# Antibody Fv mutants against a Sphingobacteriales SprT-like protein

Target, a SprT-like domain-containing protein from Sphingobacteriales (possibly a single domain of it): MRKQPAKMVKPANPKMDKTLKQKYKEDFAALTTLVNSFDPCGLIGSGAPPDEYDCLTHKLLSAVYNKKTLQELKDLVLHELTHHFAVLPDTATLEEPVKSRFYNNLNNLLAALENKFY

Starting Fv, numbered sequentially along each chain: VH: EVQLVESGGGLVKPGGSLRLSCAASGFTISDVRVNWVRQAPGKGLEWVGRIRPKARGGPTDYAAPVKGRFTISRDDSKNTLYLQMNSLKSEDTAVYYCTTGDLRSRGSSYFEYWGQGTLVTVSS VL: QSVLTQPPSVSGAPGQRVTISCTGSSSNIGGVIILYWYQQLPGTAPKLIIYGNNKRPSGVPDRFSASKSGPSASLAITGLQAEDEADYYCQSPGDKGTYRVVFGTGTKVTVL

Backbone model:
């Protein structure tokens, strides 16, 4: 059974608030592993620290908690790689063989997200 | 307007200590990676170290020649980065810059914003 | 420690093209695919000129471009101008195993 995403609700009970914080930490760590394995800019493989993709990981986790579809998650990743990381071209598609490798790796990420969170 | 302003450089004897400051404006220093980079007179750029965002607990990373002697910290209430330099050597003589990357990406791996630097001279 | 090696100097006449190589010497850097480039005019802080996939910050002219082949990368300056006389550095995102940032050894560009 996939886990339900946390909502932005002020907790009335401090013990409940601590439980939500722990769940978020665990989910963020799991998603960090998946995003760093994807490593779409080659930054982790080039020696950048493991927090390199944290802005992407945070946005993806928020989208998962808001029940976004796999297509919406894909669109989010492509948007961030084009506009924030500047590794994808704005106006042109990737050329082979880079295109096939990239989309295969992206599809692997999306499948892993589905298995873990959906 | 994003600005980084270094201060605290000066003349110090070998074995001495010095504390550099980097005042940040136009962004919140605790949200991003912030780095120290130095340049010895007539020489190339050398990365010194960084502090990573508060969201990750503020871990620090150091270049090998300074590890154990230099400490990077920040004061979030003053929006200021510090470099505490101890056991200084003549090889530490340099202009010291603070620098950060893409503020949307919490500082990124490249350095888009630079201060103008502060000179540290270690000489007897 | 890992090193990014650049030629110490290159020169060209106004209007010509110069290239600056940047080559890794350690398996920790290996065939580094992502490199950033900086220009440092005399007496000033370095300025980022190339990041991402051959992206230029606003205000950097398109006569600056970068390419890569295996473990080596190059910065090209076409239409060389007097104001391009500066020091140029490549930089990798980090060094495997340590997360330490590596700068290239630096190249002085002289305009003849």
């Amino acid at each position: 059974m996939r886990k339900q995403p946390a909502k932005m609700v002020k907790p009335a009970n401090p013990k409940m608030d601590k439980t939500l914080k722990q769940k978020y930490k665990e989910d963020f760590a799991a998603l960090t592993t998946l995003v760093n394995s994807f490593d779409p800019c080659g930054l982790i493989g080039s020696g950048a620290p493991p927090d390199e993709y944290d802005c992407l990981t945070h946005k993806l986790l928020s989208a998962v908690y808001n029940k976004k579809t796999l297509q919406e998650l894909k669109d989010l990743v492509l948007h961030e790689l084009t506009h924030h990381f500047a590794v994808l071209p704005d106006t042109a598609t990737l050329e082979e063989p880079v295109k096939s490798r990239f989309y295969n790796n992206l599809n692997n990420l999306l499948a892993a997200l589905e298995n873990k969170f959906y | 307007e994003v600005q980084l302003v270094e201060s605290g450089g000066g003349l110090v004897k070998p074995g001495g200590s010095l504390r550099l400051s980097c005042a940040a404006s136009g962004f919140t220093i605790s949200d991003v990676r912030v780095n120290w980079v130095r340049q010895a007179p007539g020489k190339g750029l050398e990365w010194v170290g960084r502090i990573r965002p508060k969201a990750r607990g503020g871990p620090t990373d150091y270049a090998a020649p300074v590890k154990g002697r230099f400490t990077i910290s920040r004061d979030d209430s003053k929006n200021t980065l510090y470099l505490q330099m101890n056991s200084l050597k003549s090889e530490d003589t340099a202009v010291y810059y603070c620098t950060t990357g893409d503020l949307r990406s919490r500082g990124s791996s490249y350095f888009e914003y630079w201060g103008q630097g502060t000179l540290v001279t270690v000489s007897s | 420690q890992s090193v990014l090696t650049q030629p110490p100097s290159v020169s060209g006449a106004p209007g010509q093209r110069v290239t600056i190589s940047c080559t890794g010497s350690s398996s920790n850097i290996g065939g580094v695919i992502i490199l950033y480039w900086y220009q440092q005019l005399p007496g000033t802080a370095p300025k980022l000129i190339i990041y991402g996939n051959n992206k230029r910050p606003s205000g950097v002219p398109d006569r600056f471009s970068a390419s890569k082949s295996g473990p080596s990368a190059s910065l090209a300056i076409t239409g060389l101008q007097a104001e391009d006389e500066a020091d140029y550095y490549c930089q990798s995102p980090g060094d495997k195993g340590t997360y330490r940032v590596v700068f290239g050894t630096g190249t002085k560009v002289t305009v003849l």

All structures and binding outcomes here were predicted by computation, and none was measured.

## 1. VH R106→P and S108→L, VL G31→Y and I33→V

These mutations in CDR-H3 and CDR-L1 were together predicted to be helpful. VH S108 had only grazed target E52, whereas leucine packed against target H84 and F85. VL G31 had no stable contact, while tyrosine lay against target P40, V98 and F102 and hydrogen-bonded to target N105. VH P106 and VL V33 gave up marginal contacts.

Nearby, VH D102 gained a hydrogen bond to target H84, and VH R104 lost one to the target H83 backbone. The added nonpolar packing probably contributed, though no mutation was isolated. This mutant became the parent.

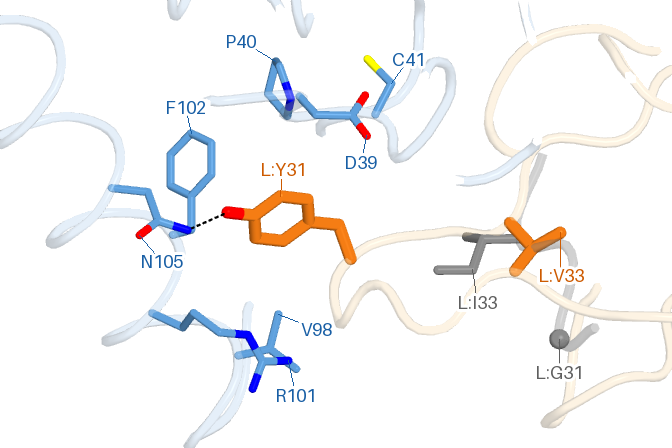
VL G31→Y and I33→V near target P40, V98, F102 and N105, with the old binder laid onto the new pose, old side chains gray, new ones orange and target residues blue. Throughout, dashed lines are the polar contacts of just the one model drawn; the text counts only contacts that most of the models share.

## 2. VL V32→L and N54→Y

The prediction for this pair was harmless, with no clear gain. In CDR-L1, VL V32 had brushed target C41 and V87, and the longer leucine reached target P40, V87, L88 and F102. In CDR-L2, tyrosine replaced an asparagine with no lasting contact, covered the target loop from A86 to P89 and hydrogen-bonded to the target T82 backbone. The contacts did not explain why this extra packing brought no benefit. The parent stayed.

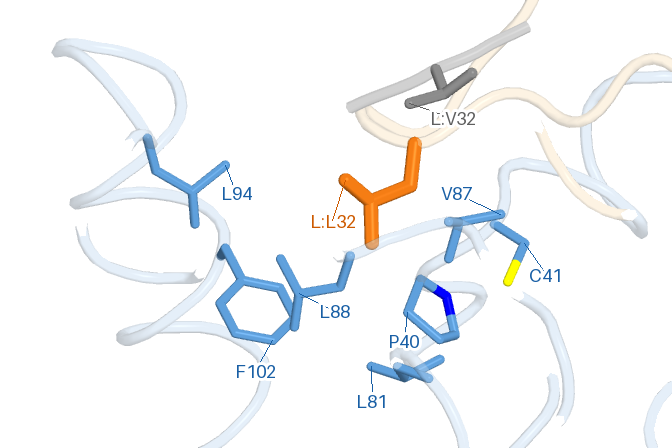
VL V32→L among target P40, C41, V87, L88 and F102.

## 3. VH S105→F and L108→R

Making both CDR-H3 mutations was predicted to be harmful. VH F105 still touched target C55 and H84 but could not make serine's hydrogen bond to H84. VH R108 kept leucine's packing partners, target H84 and F85, and added hydrogen bonds to H84, while VH D102 lost its own. Placing a charge against this partly nonpolar patch may have cost more than the new bonds returned. Neither mutation was kept.

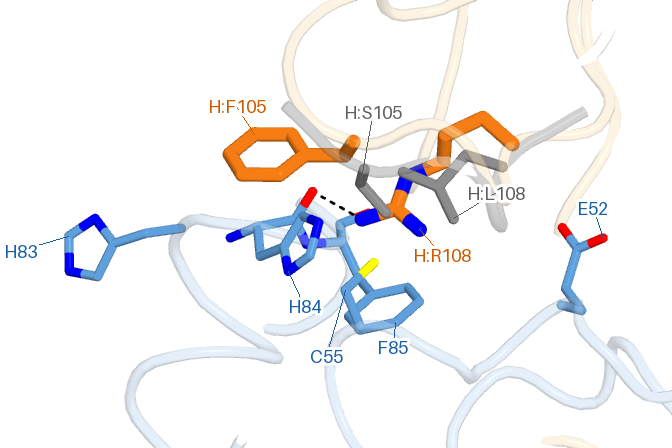
VH L108→R and S105→F beside target C55, H84 and F85.

## 4. VH R33→Q and S105→V, VL S27→A and D95→S

This mutant was predicted to be very harmful to binding and was dropped. In CDR-H1, VH R33 had packed on target P49 and formed salt bridges with target D51 and E52. Glutamine retained only a hydrogen bond to E52. VH V105 lost serine's hydrogen bond to target H84 and its contact with target C55.

VL A27 in CDR-L1 gave up a faint contact with target S46, and VL S95 in CDR-L3 gained a backbone hydrogen bond to it. Removing a positive charge from an acidic patch was the likeliest cause, although the mutations were not separated.

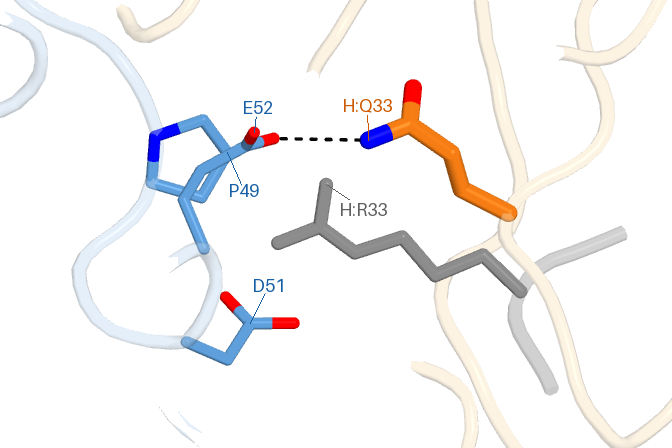
VH R33→Q facing target P49, D51 and E52.

## 5. VL Y99→P

On its own, this CDR-L3 mutation was predicted to be severely harmful. The tyrosine had rested on target A48, P49 and P50, and with proline the complex could not be modelled reliably. Aromatic rings stack well against prolines, so losing that surface probably mattered. Proline also constrains the backbone and may have distorted the loop. The parent kept its tyrosine.

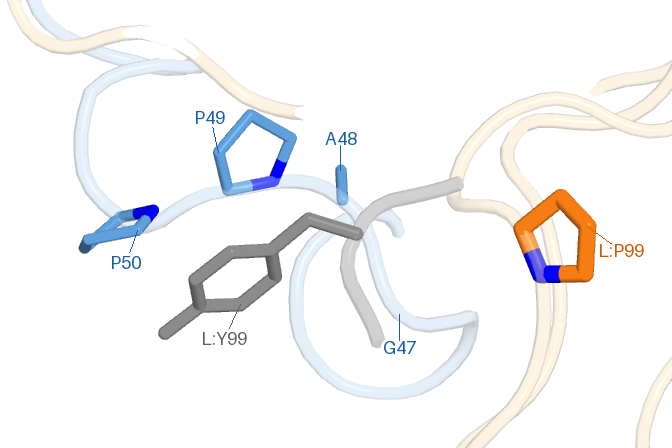
VL Y99→P near target A48, P49 and P50, with the mutant laid onto the parent's pose.

## 6. VH L108→F and VL Y99→L

Exchanging aliphatic and aromatic side chains at these CDR-H3 and CDR-L3 positions was predicted to be harmful. VH F108 packed on target H84 and F85 as leucine had, though the VH D102 hydrogen bond to H84 disappeared. VL L99 only skimmed target G47, A48 and P49. This suggested that a branched side chain could not replace the flat ring, but the phenylalanine may have shared the blame. Both were discarded.

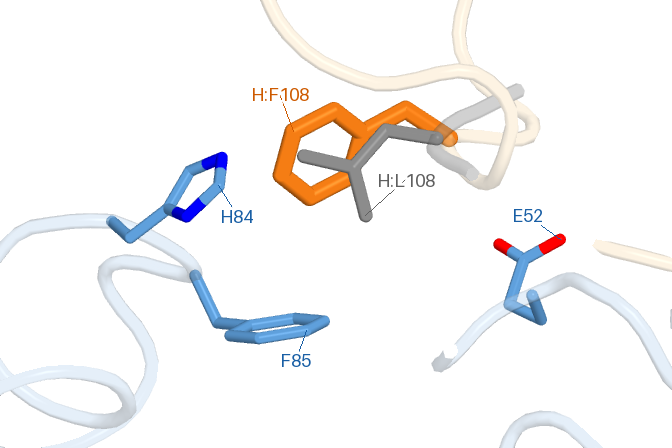
VH L108→F next to target E52, H84 and F85.

## 7. VH L108→E

Glutamate at this CDR-H3 position was a harmful mutation in the prediction. It traded leucine's packing on target H84 and F85 for a hydrogen bond to H84, and it put a negative charge near target E52. VH D102 lost its hydrogen bond to target H84, and the VH S109 backbone lost one to target E52. Charge repulsion and lost nonpolar contact plausibly acted together, and leucine stayed.

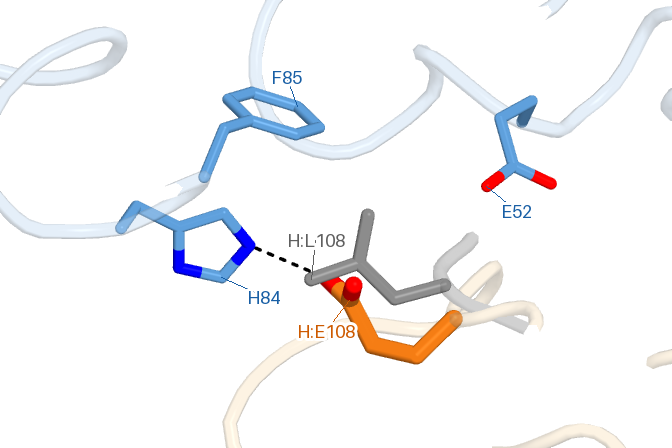
VH L108→E near target E52, H84 and F85.

## 8. VL Y31→G, V32→L, K55→R and Y99→P

Spread over all the light-chain CDRs, this set was predicted to be highly harmful. No dependable pose emerged, so the new contacts were unknown. The mutations removed the VL Y31 ring from target P40, V98 and F102 and the VL Y99 ring from target A48 to P50. Since VL Y99→P had produced a similar result alone, little could be learned about the others, including the arginine that replaced VL K55 beside target A86. The parent was unchanged.

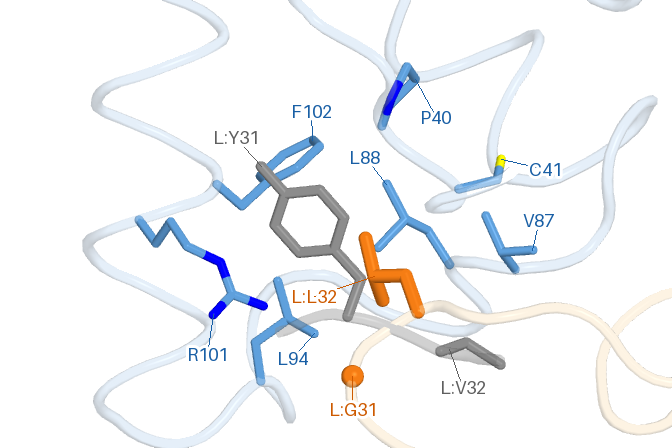
VL V32→L and Y31→G with target P40, C41, V87, L88 and F102.

## 9. VL G30→Y and Y31→R

These neighbouring CDR-L1 mutations came out as harmless in the prediction. VL Y30 packed on target R101, which glycine had hardly reached. VL R31 left tyrosine's nonpolar partners, lay against target G42 and formed a salt bridge with target D39. One set of contacts seemed able to stand in for another at this edge of the site. Without a gain, neither was carried forward.

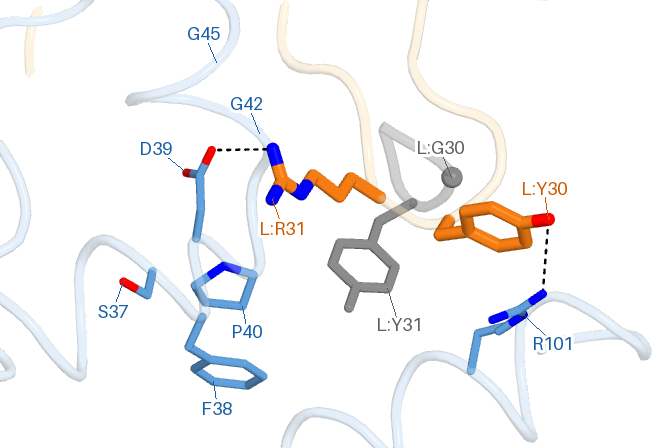
VL Y31→R and G30→Y near target D39, P40, G42 and R101.

## 10. VH L108→R and VL I34→L

A harmful effect was predicted for this CDR-H3 and CDR-L1 pair. VH R108 packed only on target F85, and the VH D102 hydrogen bond to target H84 was lost again. VL I34 had touched target C41, L43 and V87, but its isomer leucine kept only C41. Both positions thus lost packing, and either could have been responsible. The parent was retained.

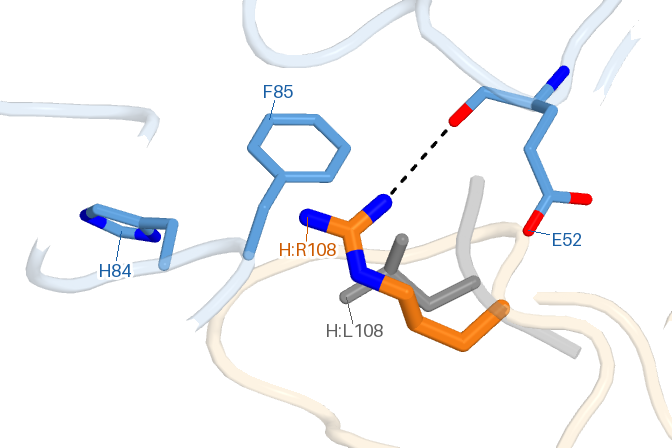
VH L108→R alongside target E52, H84 and F85.

## 11. VL Y31→Q and Y99→F

Together, these CDR-L1 and CDR-L3 mutations were predicted to be harmless. VL F99 preserved the packing on target A48, P49 and P50, suggesting that the ring mattered more than its hydroxyl. VL Q31 lost tyrosine's contacts and merely brushed target S46. That this cost nothing evident implied that the VL Y31 contacts were dispensable here. The mutant did not replace the parent.

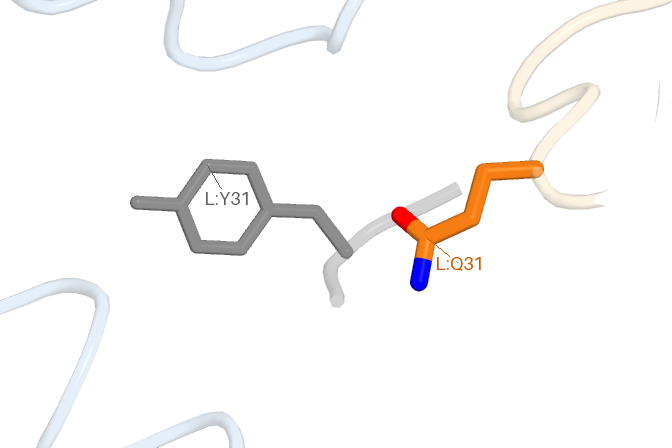
VL Y31→Q, with the old binder laid onto the new pose and no target residue close enough to be drawn.

## 12. VL V32→L and I34→P

This CDR-L1 pair was predicted to be helpful. VL L32 packed on target L88, where valine had made only glancing contacts with target C41 and V87. VL P34 kept isoleucine's packing on target L43 and V87 but released C41. VL V33 now touched target G42, and in CDR-L3, VL K96 and Y99 gained backbone hydrogen bonds to target S46 and G47, respectively.

Proline may have set the loop in a shape that seated the light chain better, though it was never tested alone. This mutant became the new parent.

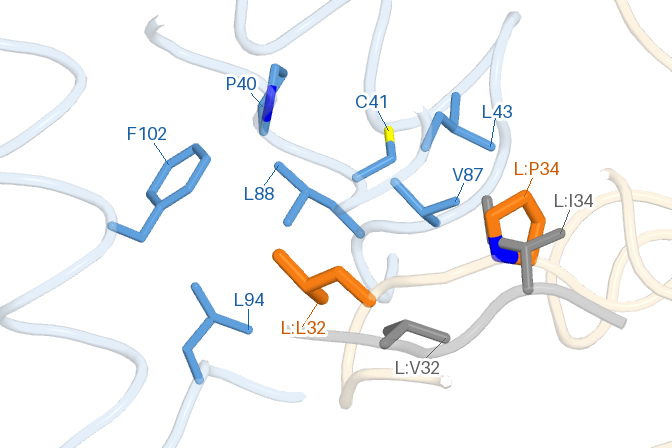
VL I34→P and V32→L against target C41, L43, V87 and L88.

## 13. VH R52→S

This single CDR-H2 mutation was predicted to be strongly harmful. The arginine had packed on target P49 and formed a salt bridge with target D51, while serine made no lasting contact. Small gains elsewhere, including a VL S27 backbone hydrogen bond to target S46, did not compensate. Both the reach and the charge of arginine probably suited this proline and aspartate loop, and it was kept.

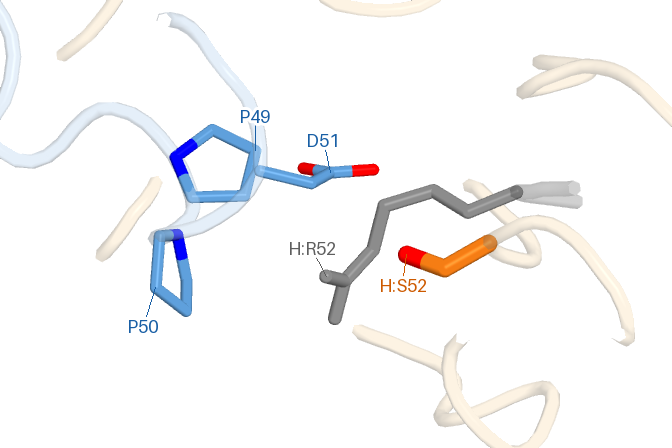
VH R52→S opposite target P49, P50 and D51.

## 14. VH L108→S and VL P34→I

Restoring these starting residues in CDR-H3 and CDR-L1 was predicted to be harmful. VH S108 lost the packing on target H84 and F85 and only grazed target E52. VL I34 held no stable contact, although it had in earlier designs. The backbone hydrogen bonds from VH S109 to target E52 and from VL K96 to target S46 also vanished. The result supported leucine and proline as a pair without dividing the credit, and both stayed.

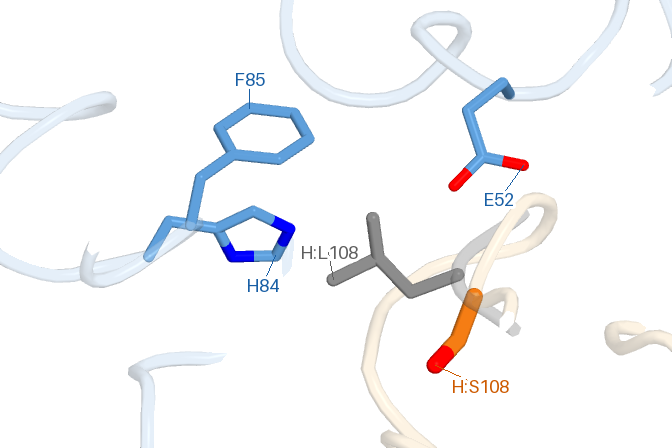
VH L108→S by target E52, H84 and F85.

## 15. VH R33→W and VL Y31→A

The prediction marked this CDR-H1 and CDR-L1 mutant as harmful. VH W33 packed on target P49, D51 and E52 and hydrogen-bonded to D51, but could not replace arginine's salt bridges. VH R50 also lost contact with target P49. VL Y31, which in this parent packed on target L94 and V98, became an alanine that scarcely reached the target. Given the earlier tolerance at VL 31, the lost charge was the more likely cause. The mutant was set aside.

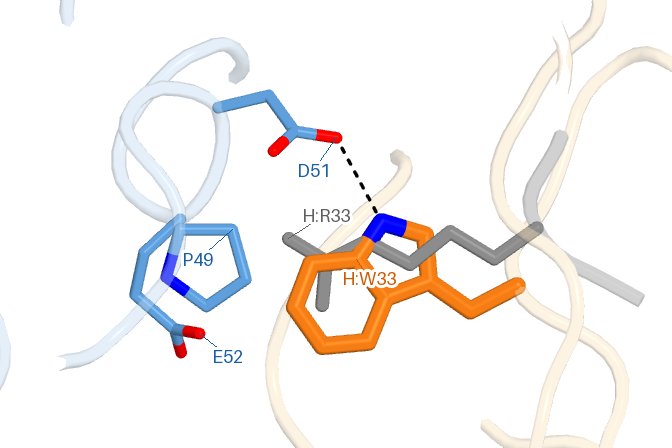
VH R33→W against target P49, D51 and E52.

## 16. VH R33→S, G107→A and L108→F, VL G94→D

This combination was predicted to be very harmful, and it yielded no trustworthy pose. Serine removed the VH R33 salt bridges to target D51 and E52, while phenylalanine added bulk at VH 108. The glycines, VH G107 in CDR-H3 and VL G94 in CDR-L3, had lain near target D51 and E52 and target S46 to A48, respectively, where side chains might not fit. No single cause could be assigned, though every mutant lacking VH R33 had fared worse than its parent. None of these mutations was kept.

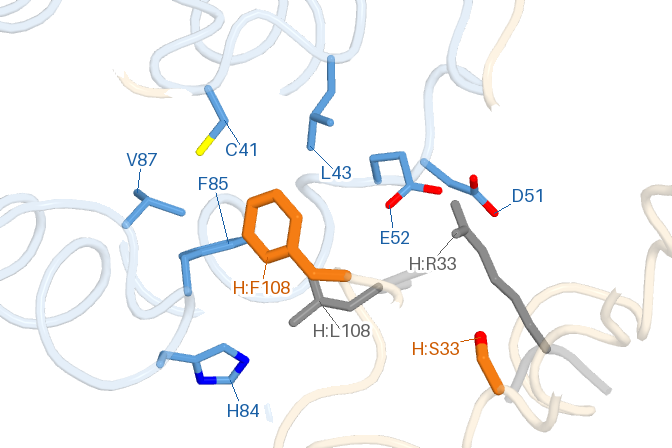
VH L108→F and R33→S with target D51, E52, H84 and F85.

## 17. VL N54→Y

Made alone, this CDR-L2 mutation was predicted to be helpful. Asparagine had made no stable contact, whereas tyrosine packed on target A86, L88 and P89 and hydrogen-bonded to the target T82 backbone. VL L32 also gained contact with target L94, and VL Y31 bonded to the target E95 backbone.

Tyrosine appeared to suit a nonpolar loop with a free backbone group beside it. Mutant 2 had included it without benefit and differed from this one only in having VL I34 rather than P34, so its value probably depended on CDR-L1. The mutation was kept.

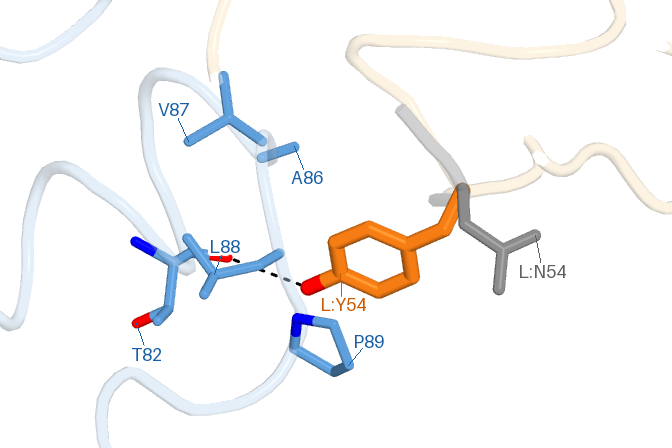
VL N54→Y against target T82, A86, L88 and P89.

## The final design

Mutant 17 was the best overall, with a confidently modelled interface and far better predicted binding than the start. It carried VH R106→P and S108→L, and VL G31→Y, V32→L, I33→V, I34→P and N54→Y.

Final sequence: VH: EVQLVESGGGLVKPGGSLRLSCAASGFTISDVRVNWVRQAPGKGLEWVGRIRPKARGGPTDYAAPVKGRFTISRDDSKNTLYLQMNSLKSEDTAVYYCTTGDLRSPGLSYFEYWGQGTLVTVSS VL: QSVLTQPPSVSGAPGQRVTISCTGSSSNIGYLVPLYWYQQLPGTAPKLIIYGNYKRPSGVPDRFSASKSGPSASLAITGLQAEDEADYYCQSPGDKGTYRVVFGTGTKVTVL

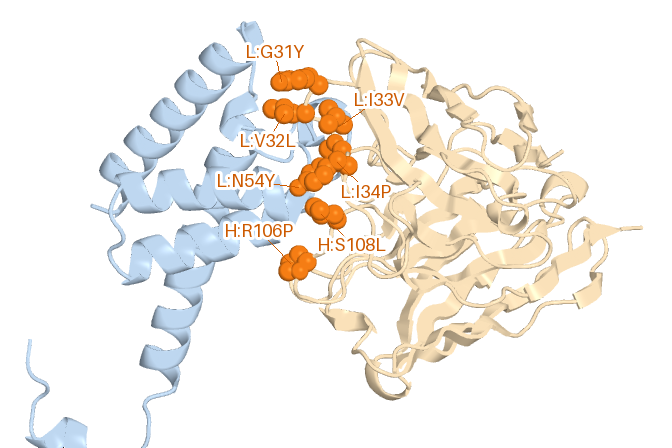
The whole final complex, with the target pale blue, the binder pale orange and side chains that differ from the start as orange spheres.

## What the predictions favored

Target D51, E52 and D54 called for long, positive side chains, supplied by VH R33, R52 and R56. The evidence was clearest for VH R52, and VH R56 was never varied. Target A48 to P50 favored an aromatic ring at VL 99, either tyrosine or phenylalanine. At target H84 and F85, no mutant carrying an alternative to VH L108 matched its parent.

On the light-chain side, the predictions favored VL L32 with P34 against the largely nonpolar surface around target C41, L43 and V87. With those in place, VL Y54 was favored over the target A86 to P89 loop. VL 31 was more permissive, accepting arginine or glutamine in paired mutants.

The predictions argued against removing the VH R33 or R52 charge, putting proline or possibly leucine at VL 99, and placing a charged residue at VH 108, particularly an acid beside target E52.